The target is the DUF3168 domain-containing protein from Nitratidesulfovibrio.

Target sequence: MSGVDFEQVMQAALAADAGVAGIVSRRIFPLSAPKGAPLPFITYQRVSGAPEAVLDGDAPCERISIQIDAWAKTYAEAKRLAKAVRGVMTGAEFAAELDEDRDLSDEEARVCRVSMDFIVWA

Starting nanobody, numbered sequentially along the chain: QVQLVETGGGLVQAGGSLRLSCAASGSTSSLRIMGWFRQAPGKEREFVATILWSAGYTYYADSVKGRFTISRDNGKNMVYLQMHSLKPEDTAIYYCAAGERIISLFRRSELYWGQGTQVTVSS

All structures and outcomes here were computed rather than measured, so real binding may differ.

The first candidate carried Phe106→Ser in the binder's CDR3, and there was reason to expect much weaker binding. The phenylalanine ring had rested against target Val4, Asp5, Phe6, Val9 and Ala122, a mostly nonpolar patch where the two ends of the target chain meet. With serine, no reliable complex was predicted. A small polar side chain presumably could not cover that surface, and the starting design remained the incumbent.

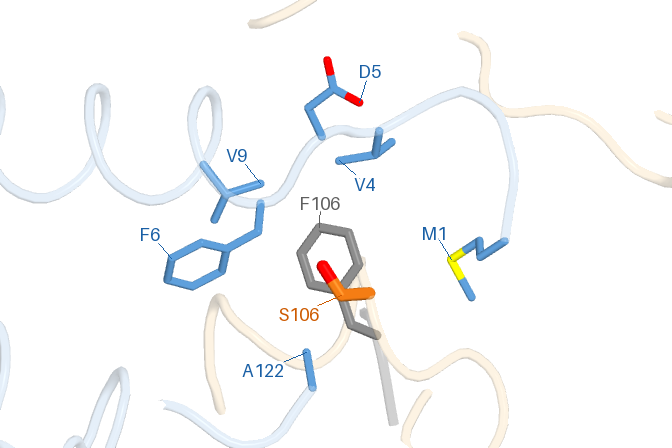
Phe106→Ser, with the old side chain in gray, the new one in orange, and target Val4, Asp5, Phe6, Val9 and Ala122 in blue. In every panel, a dashed line is a polar contact in that particular model; a bond that most other predictions lack is treated as absent in the text.

Phe106→Trp probably left the binder holding the target about as tightly. Tryptophan kept the contacts with target Val4, Phe6, Val9 and Ala122 but lost Asp5, while binder Ile103 gained a backbone-to-backbone hydrogen bond with target Glu93. The patch seemed to accept a larger aromatic ring without rewarding it, so phenylalanine stayed.

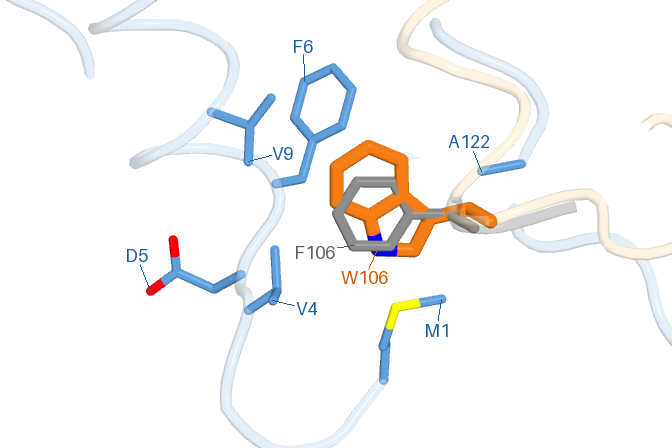
Phe106→Trp beside target Val4, Asp5, Phe6, Val9 and Ala122.

For Tyr59→Asn, Arg101→Asn and Ile103→Ala together, the predicted outcome was a large loss of engagement. In CDR2, Tyr59 had lain against target Val4, Gln8 and Val9 and hydrogen-bonded to the Gln8 backbone. In CDR3, Arg101 had only grazed the target, whereas Ile103 had nestled among target Phe6, Phe94, Val120 and Ala122. The candidate had no dependable placement and was dropped. Emptying that hydrophobic cluster was a plausible cause, though the mutations were not separated.

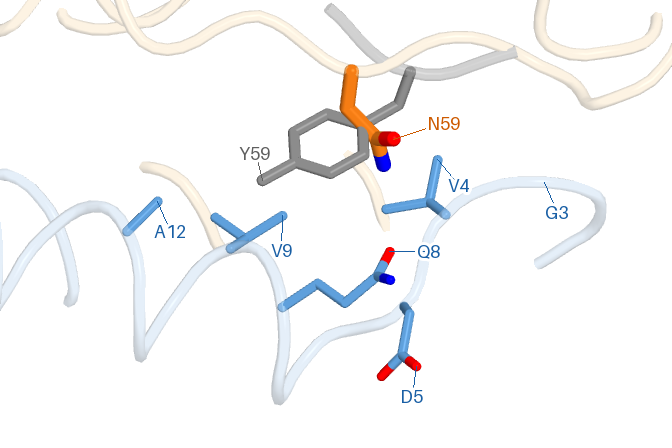
Tyr59→Asn near target Val4, Gln8, Val9 and Ala12.

With Arg32→Tyr, Leu105→Met and Arg107→Lys in place, the binder was expected to bind far more loosely. Arg32, in CDR1, had formed a salt bridge with target Glu93, which neutral tyrosine cannot make. In CDR3, Arg107 had hydrogen-bonded to the backbone of target Trp121 and leaned on Ala122, while Leu105 had only brushed target Val4 and Val9. No trustworthy complex emerged to show which change mattered, and the incumbent stood.

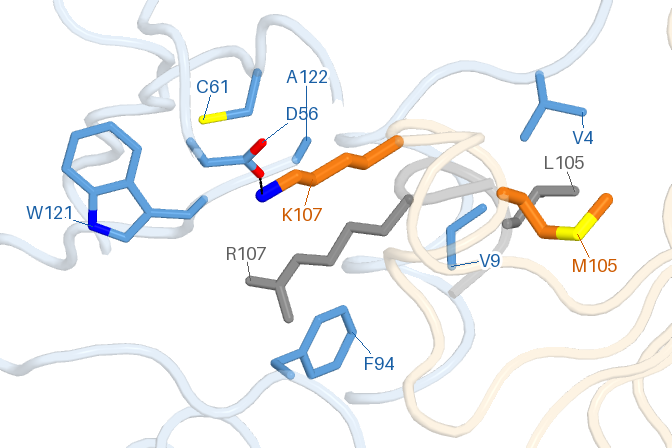
Arg107→Lys and Leu105→Met with target Val4, Val9, Trp121 and Ala122.

Pairing Arg32→Gly with Tyr59→Glu gave reason to expect weaker binding. The mutations removed the salt-bridge partner of target Glu93 and put a carboxylate where a ring had covered target Val4 and Val9. Burying an unpaired charge is generally costly, so either change could have hurt. The binding geometry was uncertain, and neither was kept.

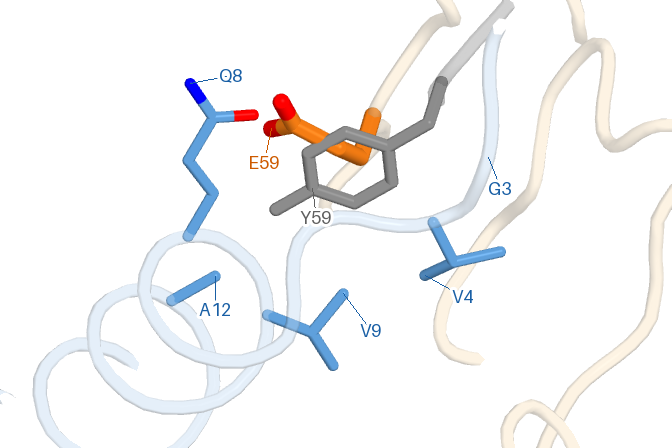
Tyr59→Glu beside target Val4, Gln8 and Val9.

Ala55→Leu, Tyr57→Trp and Arg107→Tyr probably left the binder holding the target much less tightly. In CDR2, Ala55 had just reached target Ala16, and Tyr57 had touched target Ala12 and hydrogen-bonded to Arg26. Larger side chains may have crowded the helix bearing those alanines, or the loss of binder Arg107's bond to target Trp121 may have mattered. The prediction settled on no clear arrangement, and the candidate was set aside.

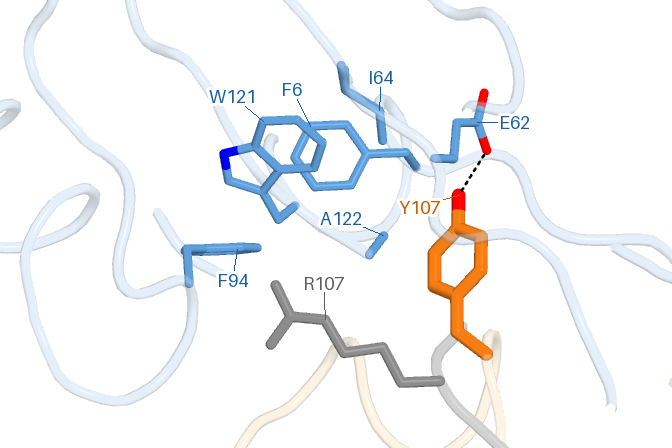
Arg107→Tyr near target Phe6, Phe94, Trp121 and Ala122.

The computed outcome of Phe106→Gln with Arg107→Lys was a large loss of engagement, with no credible bound structure. Glutamine is longer than serine but still polar, and it likely made a poor cover for target Val4, Phe6 and Val9. Lysine preserved the charge at binder position 107 but not arginine's hydrogen-bonding geometry, so it may have contributed. The incumbent was unchanged.

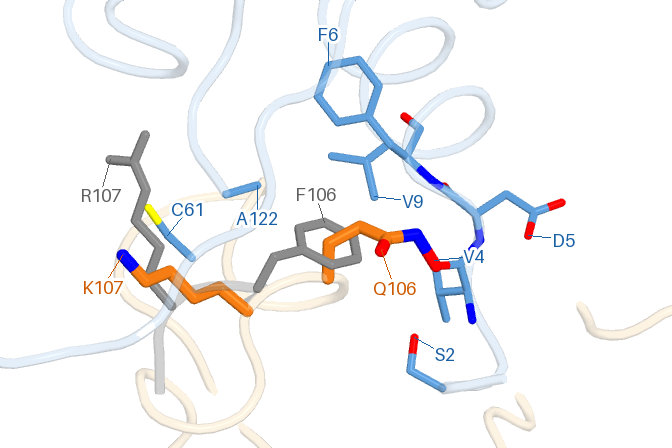
Phe106→Gln and Arg107→Lys with target Val4, Phe6, Val9 and Ala122.

Once Arg32→Asn and Leu105→Glu were introduced, the binder was predicted to bind much more loosely. Asparagine offered no positive charge to target Glu93, and glutamate brought a negative one to a position bordering target Val4 and Val9. Both looked like chemical mismatches, although the candidate could not be positioned well enough to check. It was discarded.

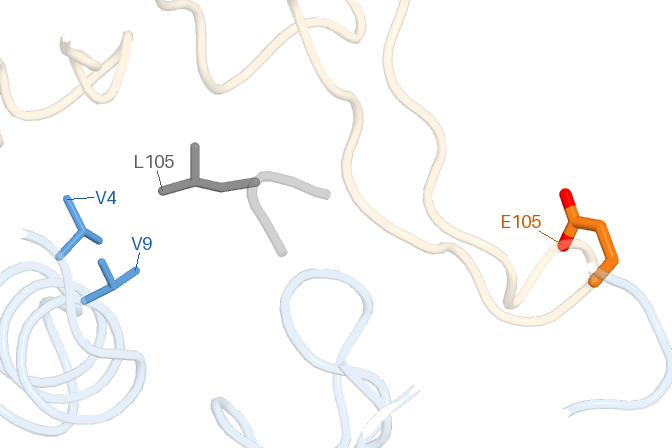
Leu105→Glu, overlaid on the earlier design's pose, near target Val4 and Val9.

For Tyr59→Gly alone, there was reason to expect much stronger binding. Glycine gave up the tyrosine's packing and its hydrogen bond to target Gln8, keeping only a glancing touch on target Val4. The gains appeared at its neighbors: binder Ala55 now met target Ala12, and binder Tyr57 reached target Gln8 and Val9. Removing the bulky ring apparently let CDR2 settle more closely along the target helix, which suggests that a residue with good contacts of its own can still obstruct a better fit. This candidate became the incumbent.

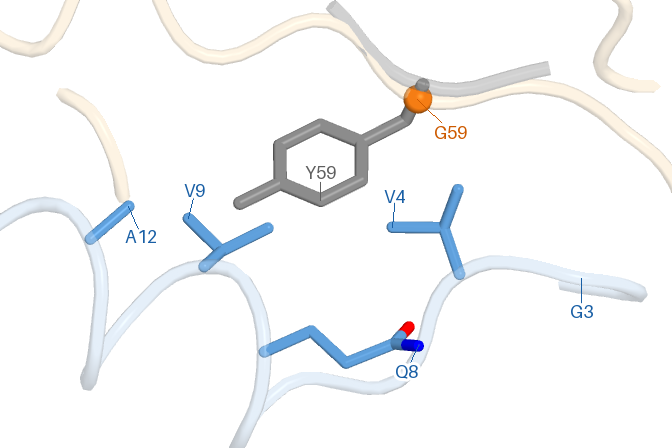
Tyr59→Gly beside target Val4, Gln8, Val9 and Ala12.

On that new background, Tyr57→Phe probably left binding about as tight. Phenylalanine kept the contacts with target Gln8, Val9 and Ala12 and added Val4. The incumbent's tyrosine no longer hydrogen-bonded to target Arg26, which may explain why its hydroxyl was dispensable. With no clear gain, tyrosine was retained.

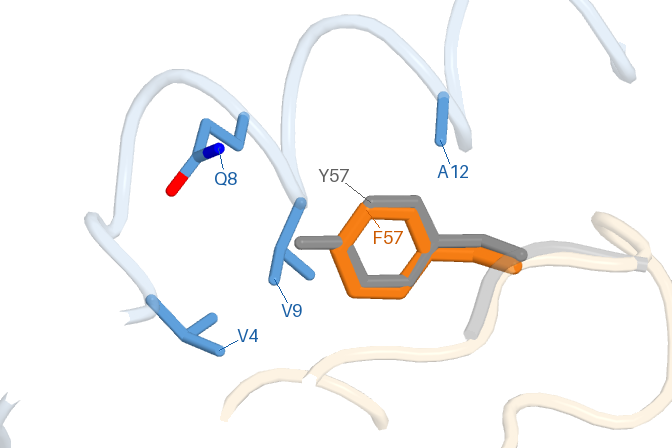
Tyr57→Phe against target Val4, Gln8, Val9 and Ala12.

The predicted outcome of Ser54→Phe, Ile102→Ala and Leu105→Ile was an improvement in engagement. In CDR2, Ser54 had scarcely reached target Ala16, whereas phenylalanine lay against target Ala13, Ala16 and Glu93. In CDR3, Ala102 preserved both the backbone hydrogen bond to target Glu93 and the packing on Glu93 and Phe94, and Ile105 touched target Met1 as the incumbent's leucine had. Binder Ala55 lost its contact with target Ala12. Covering the helix's small alanines with a ring was a reasonable explanation, but no mutation was tested alone. All three entered the incumbent.

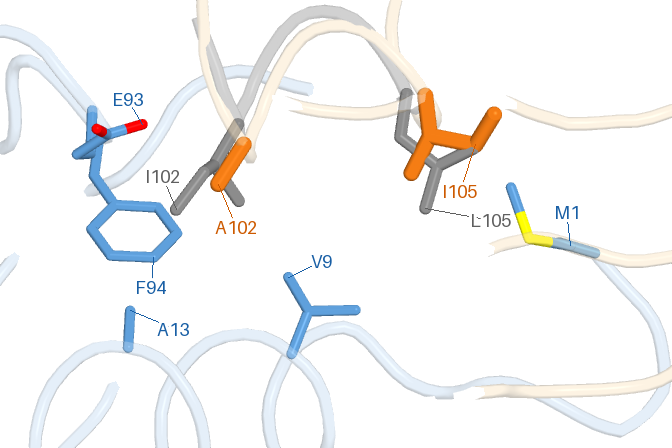
Ile102→Ala and Leu105→Ile with target Met1, Val9, Glu93 and Phe94.

With Leu52→Met in CDR2, the binder was expected to bind much as before. Leucine had contacted target Val9, and the longer, more flexible methionine extended to Ala12 and Ala13 as well. Binder Ala55 regained target Ala12, but binder Tyr57 lost target Val9. These shifts may have offset one another, and the incumbent kept its leucine.

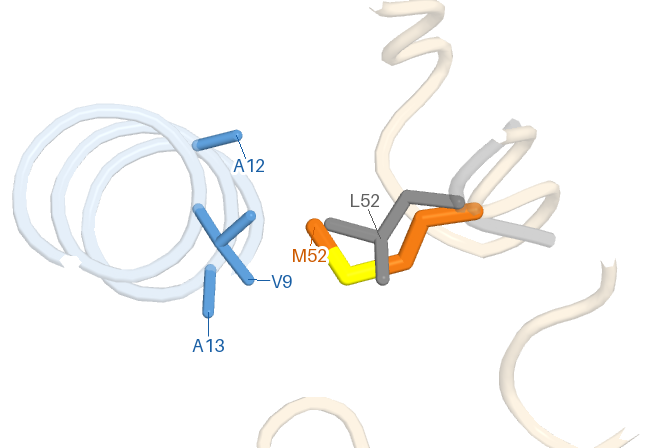
Leu52→Met beside target Val9, Ala12 and Ala13.

Combining Gly59→Tyr, Ala102→Ile and Ile103→Ser gave reason to expect far weaker binding. The first two restored starting residues, including the tyrosine whose removal had helped. The third put a small polar group where Ile103 had packed against target Phe6, Glu93, Phe94 and Val120. Renewed crowding in CDR2 and lost hydrophobic burial in CDR3 could both have contributed, but no convincing complex was obtained. The incumbent stayed.

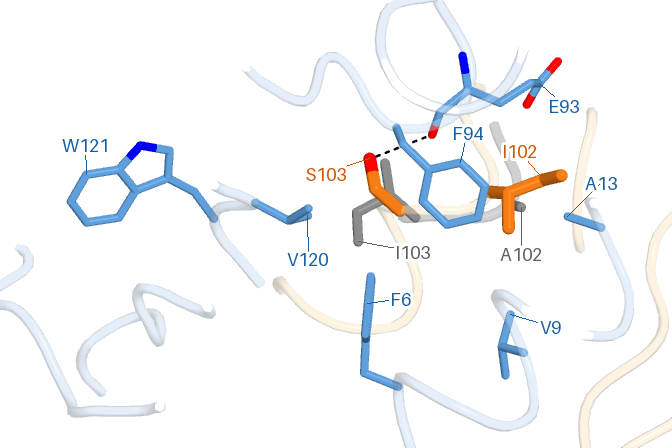
Ile103→Ser and Ala102→Ile among target Phe6, Glu93, Phe94 and Val120.

Gly59→Tyr with Phe106→Gly probably left the binder attached much less tightly. Besides restoring the bulky tyrosine, this stripped away the ring that had covered target Met1, Val4, Asp5, Phe6 and Val9. The binder's placement became unreliable, as it had whenever position 106 lost its aromatic side chain, although the tyrosine may have shared the blame. Neither mutation was carried forward.

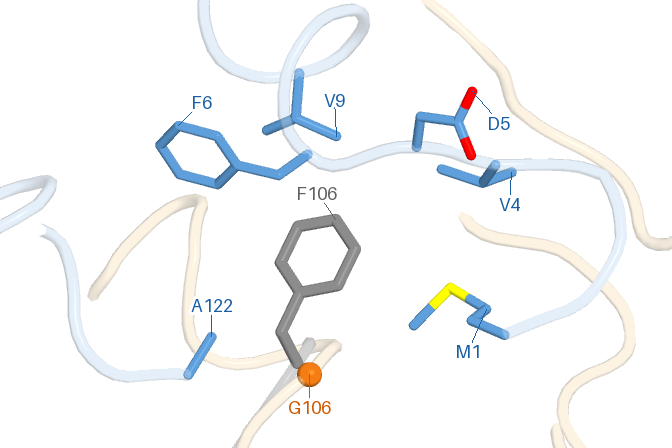
Phe106→Gly, overlaid on the earlier design's pose, near target Met1, Val4, Asp5, Phe6 and Val9.

For Leu52→Met and Tyr57→Phe together, the computed outcome was improved engagement. Met52 spanned target Val9, Ala12 and Ala13, while Phe57 covered target Val4, Gln8, Val9 and Ala12. Binder Ala55 regained target Ala12, and binder Phe54 lost target Ala13. Each mutation had been about neutral alone, although Tyr57→Phe had been tried on an earlier incumbent. Alongside methionine, phenylalanine held the contact with target Val9 that tyrosine had lost, so the pair may have shared the helix surface better. Both were adopted.

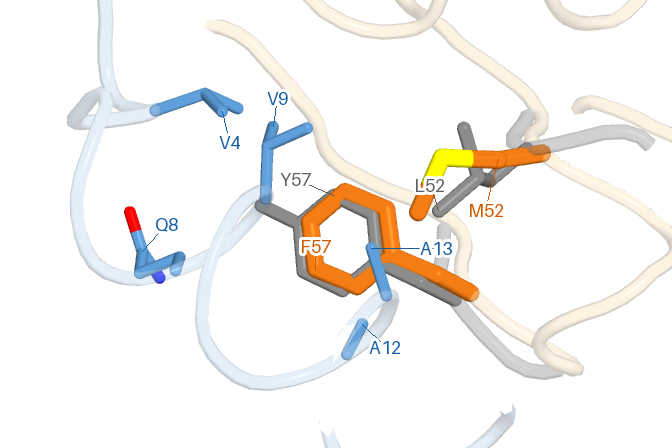
Tyr57→Phe and Leu52→Met along target Val4, Gln8, Val9, Ala12 and Ala13.

Once Arg101→Lys, Ile103→Val and Arg107→Ala were made, the binder was predicted to bind far more loosely. Lys101 only skimmed target Ala92 and Glu93, where arginine had packed. Val103 still sat among target Phe6, Phe94 and Ala122 and added Val120, but lost both the packing and the backbone-to-backbone hydrogen bond with Glu93. Ala107 touched target Ala122 but could not replace the hydrogen bond to Trp121. Although two mutations were conservative, the set seemed to loosen CDR3 along its length, and it was rejected.

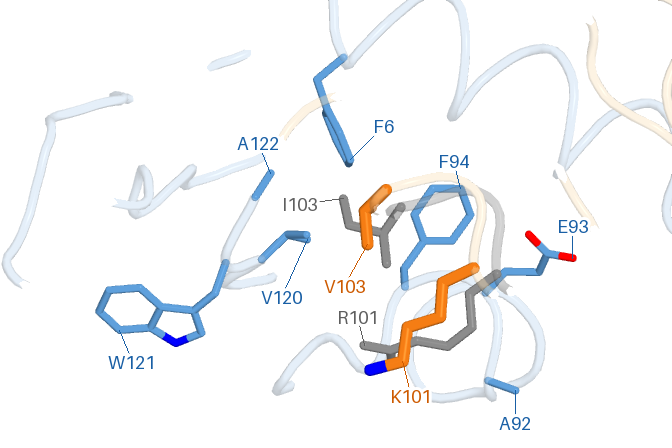
Ile103→Val and Arg101→Lys with target Phe6, Ala92, Glu93, Phe94 and Ala122.

There was reason to expect that Gly59→Pro made binding weaker. Proline pressed on target Val4, which glycine had hardly reached, and binder Phe54 picked up target Ala12 and Ala13. However, binder Met52 lost those same alanines, and binder Ala55 lost target Ala12. Proline's bulk or constrained backbone may have shifted CDR2 into a poorer fit, so glycine stayed.

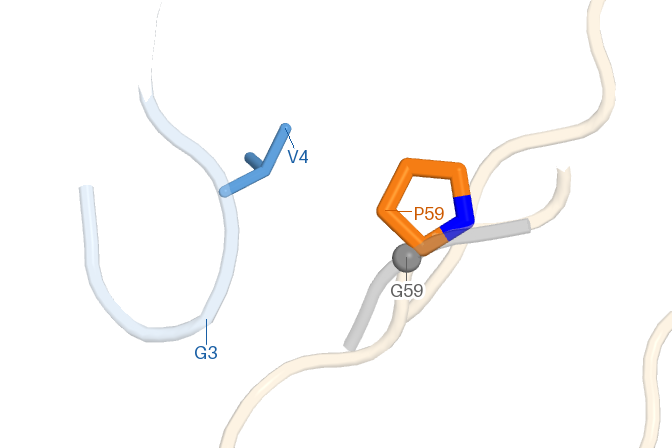
Gly59→Pro beside target Gly3 and Val4.

The best design overall carried Leu52→Met, Ser54→Phe, Tyr57→Phe, Tyr59→Gly, Ile102→Ala and Leu105→Ile. Its complex was modelled with confidence, and it was predicted to bind far better than the starting nanobody.

Final sequence: QVQLVETGGGLVQAGGSLRLSCAASGSTSSLRIMGWFRQAPGKEREFVATIMWFAGFTGYADSVKGRFTISRDNGKNMVYLQMHSLKPEDTAIYYCAAGERAISIFRRSELYWGQGTQVTVSS

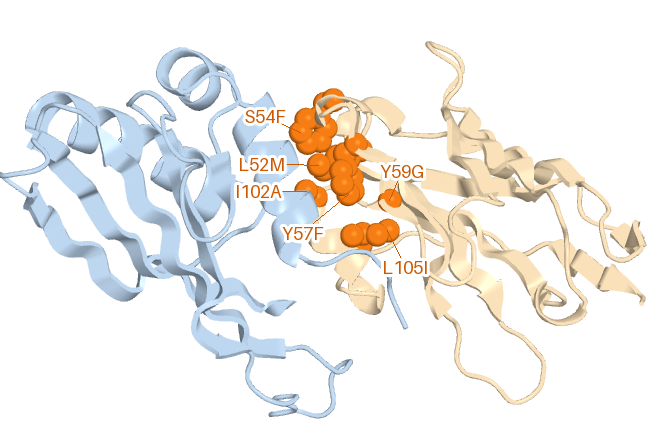
The whole final complex, with the target in pale blue, the binder in pale orange, and the side chains that differ from the start as orange spheres.

The predictions favored a binder that covered this target's nonpolar surface with both CDR3 and CDR2. In CDR3, that meant an aromatic residue at 106, phenylalanine or tryptophan, over target Val4, Phe6, Val9 and Ala122, and isoleucine at 103 against target Phe6 and Phe94. Alanine sufficed at binder position 102, whose hydrogen bond came from the backbone. In CDR2, they favored glycine at 59, with Met52, Phe54, Ala55 and Phe57 lining the target helix from Gln8 to Ala16, while framework Phe47 met target Val4.

Around this core, the favored binder kept Arg32 for the salt bridge to target Glu93, Arg101 against target Ala92 and Glu93, and Arg107 for the backbone of target Trp121. The case for these arginines and for Ile103 was less direct, since they were only changed in combinations. The predictions argued against small or polar residues at binder positions 103 and 106, tyrosine or proline in place of Gly59 and, more tentatively, acidic side chains facing target Val4 and Val9.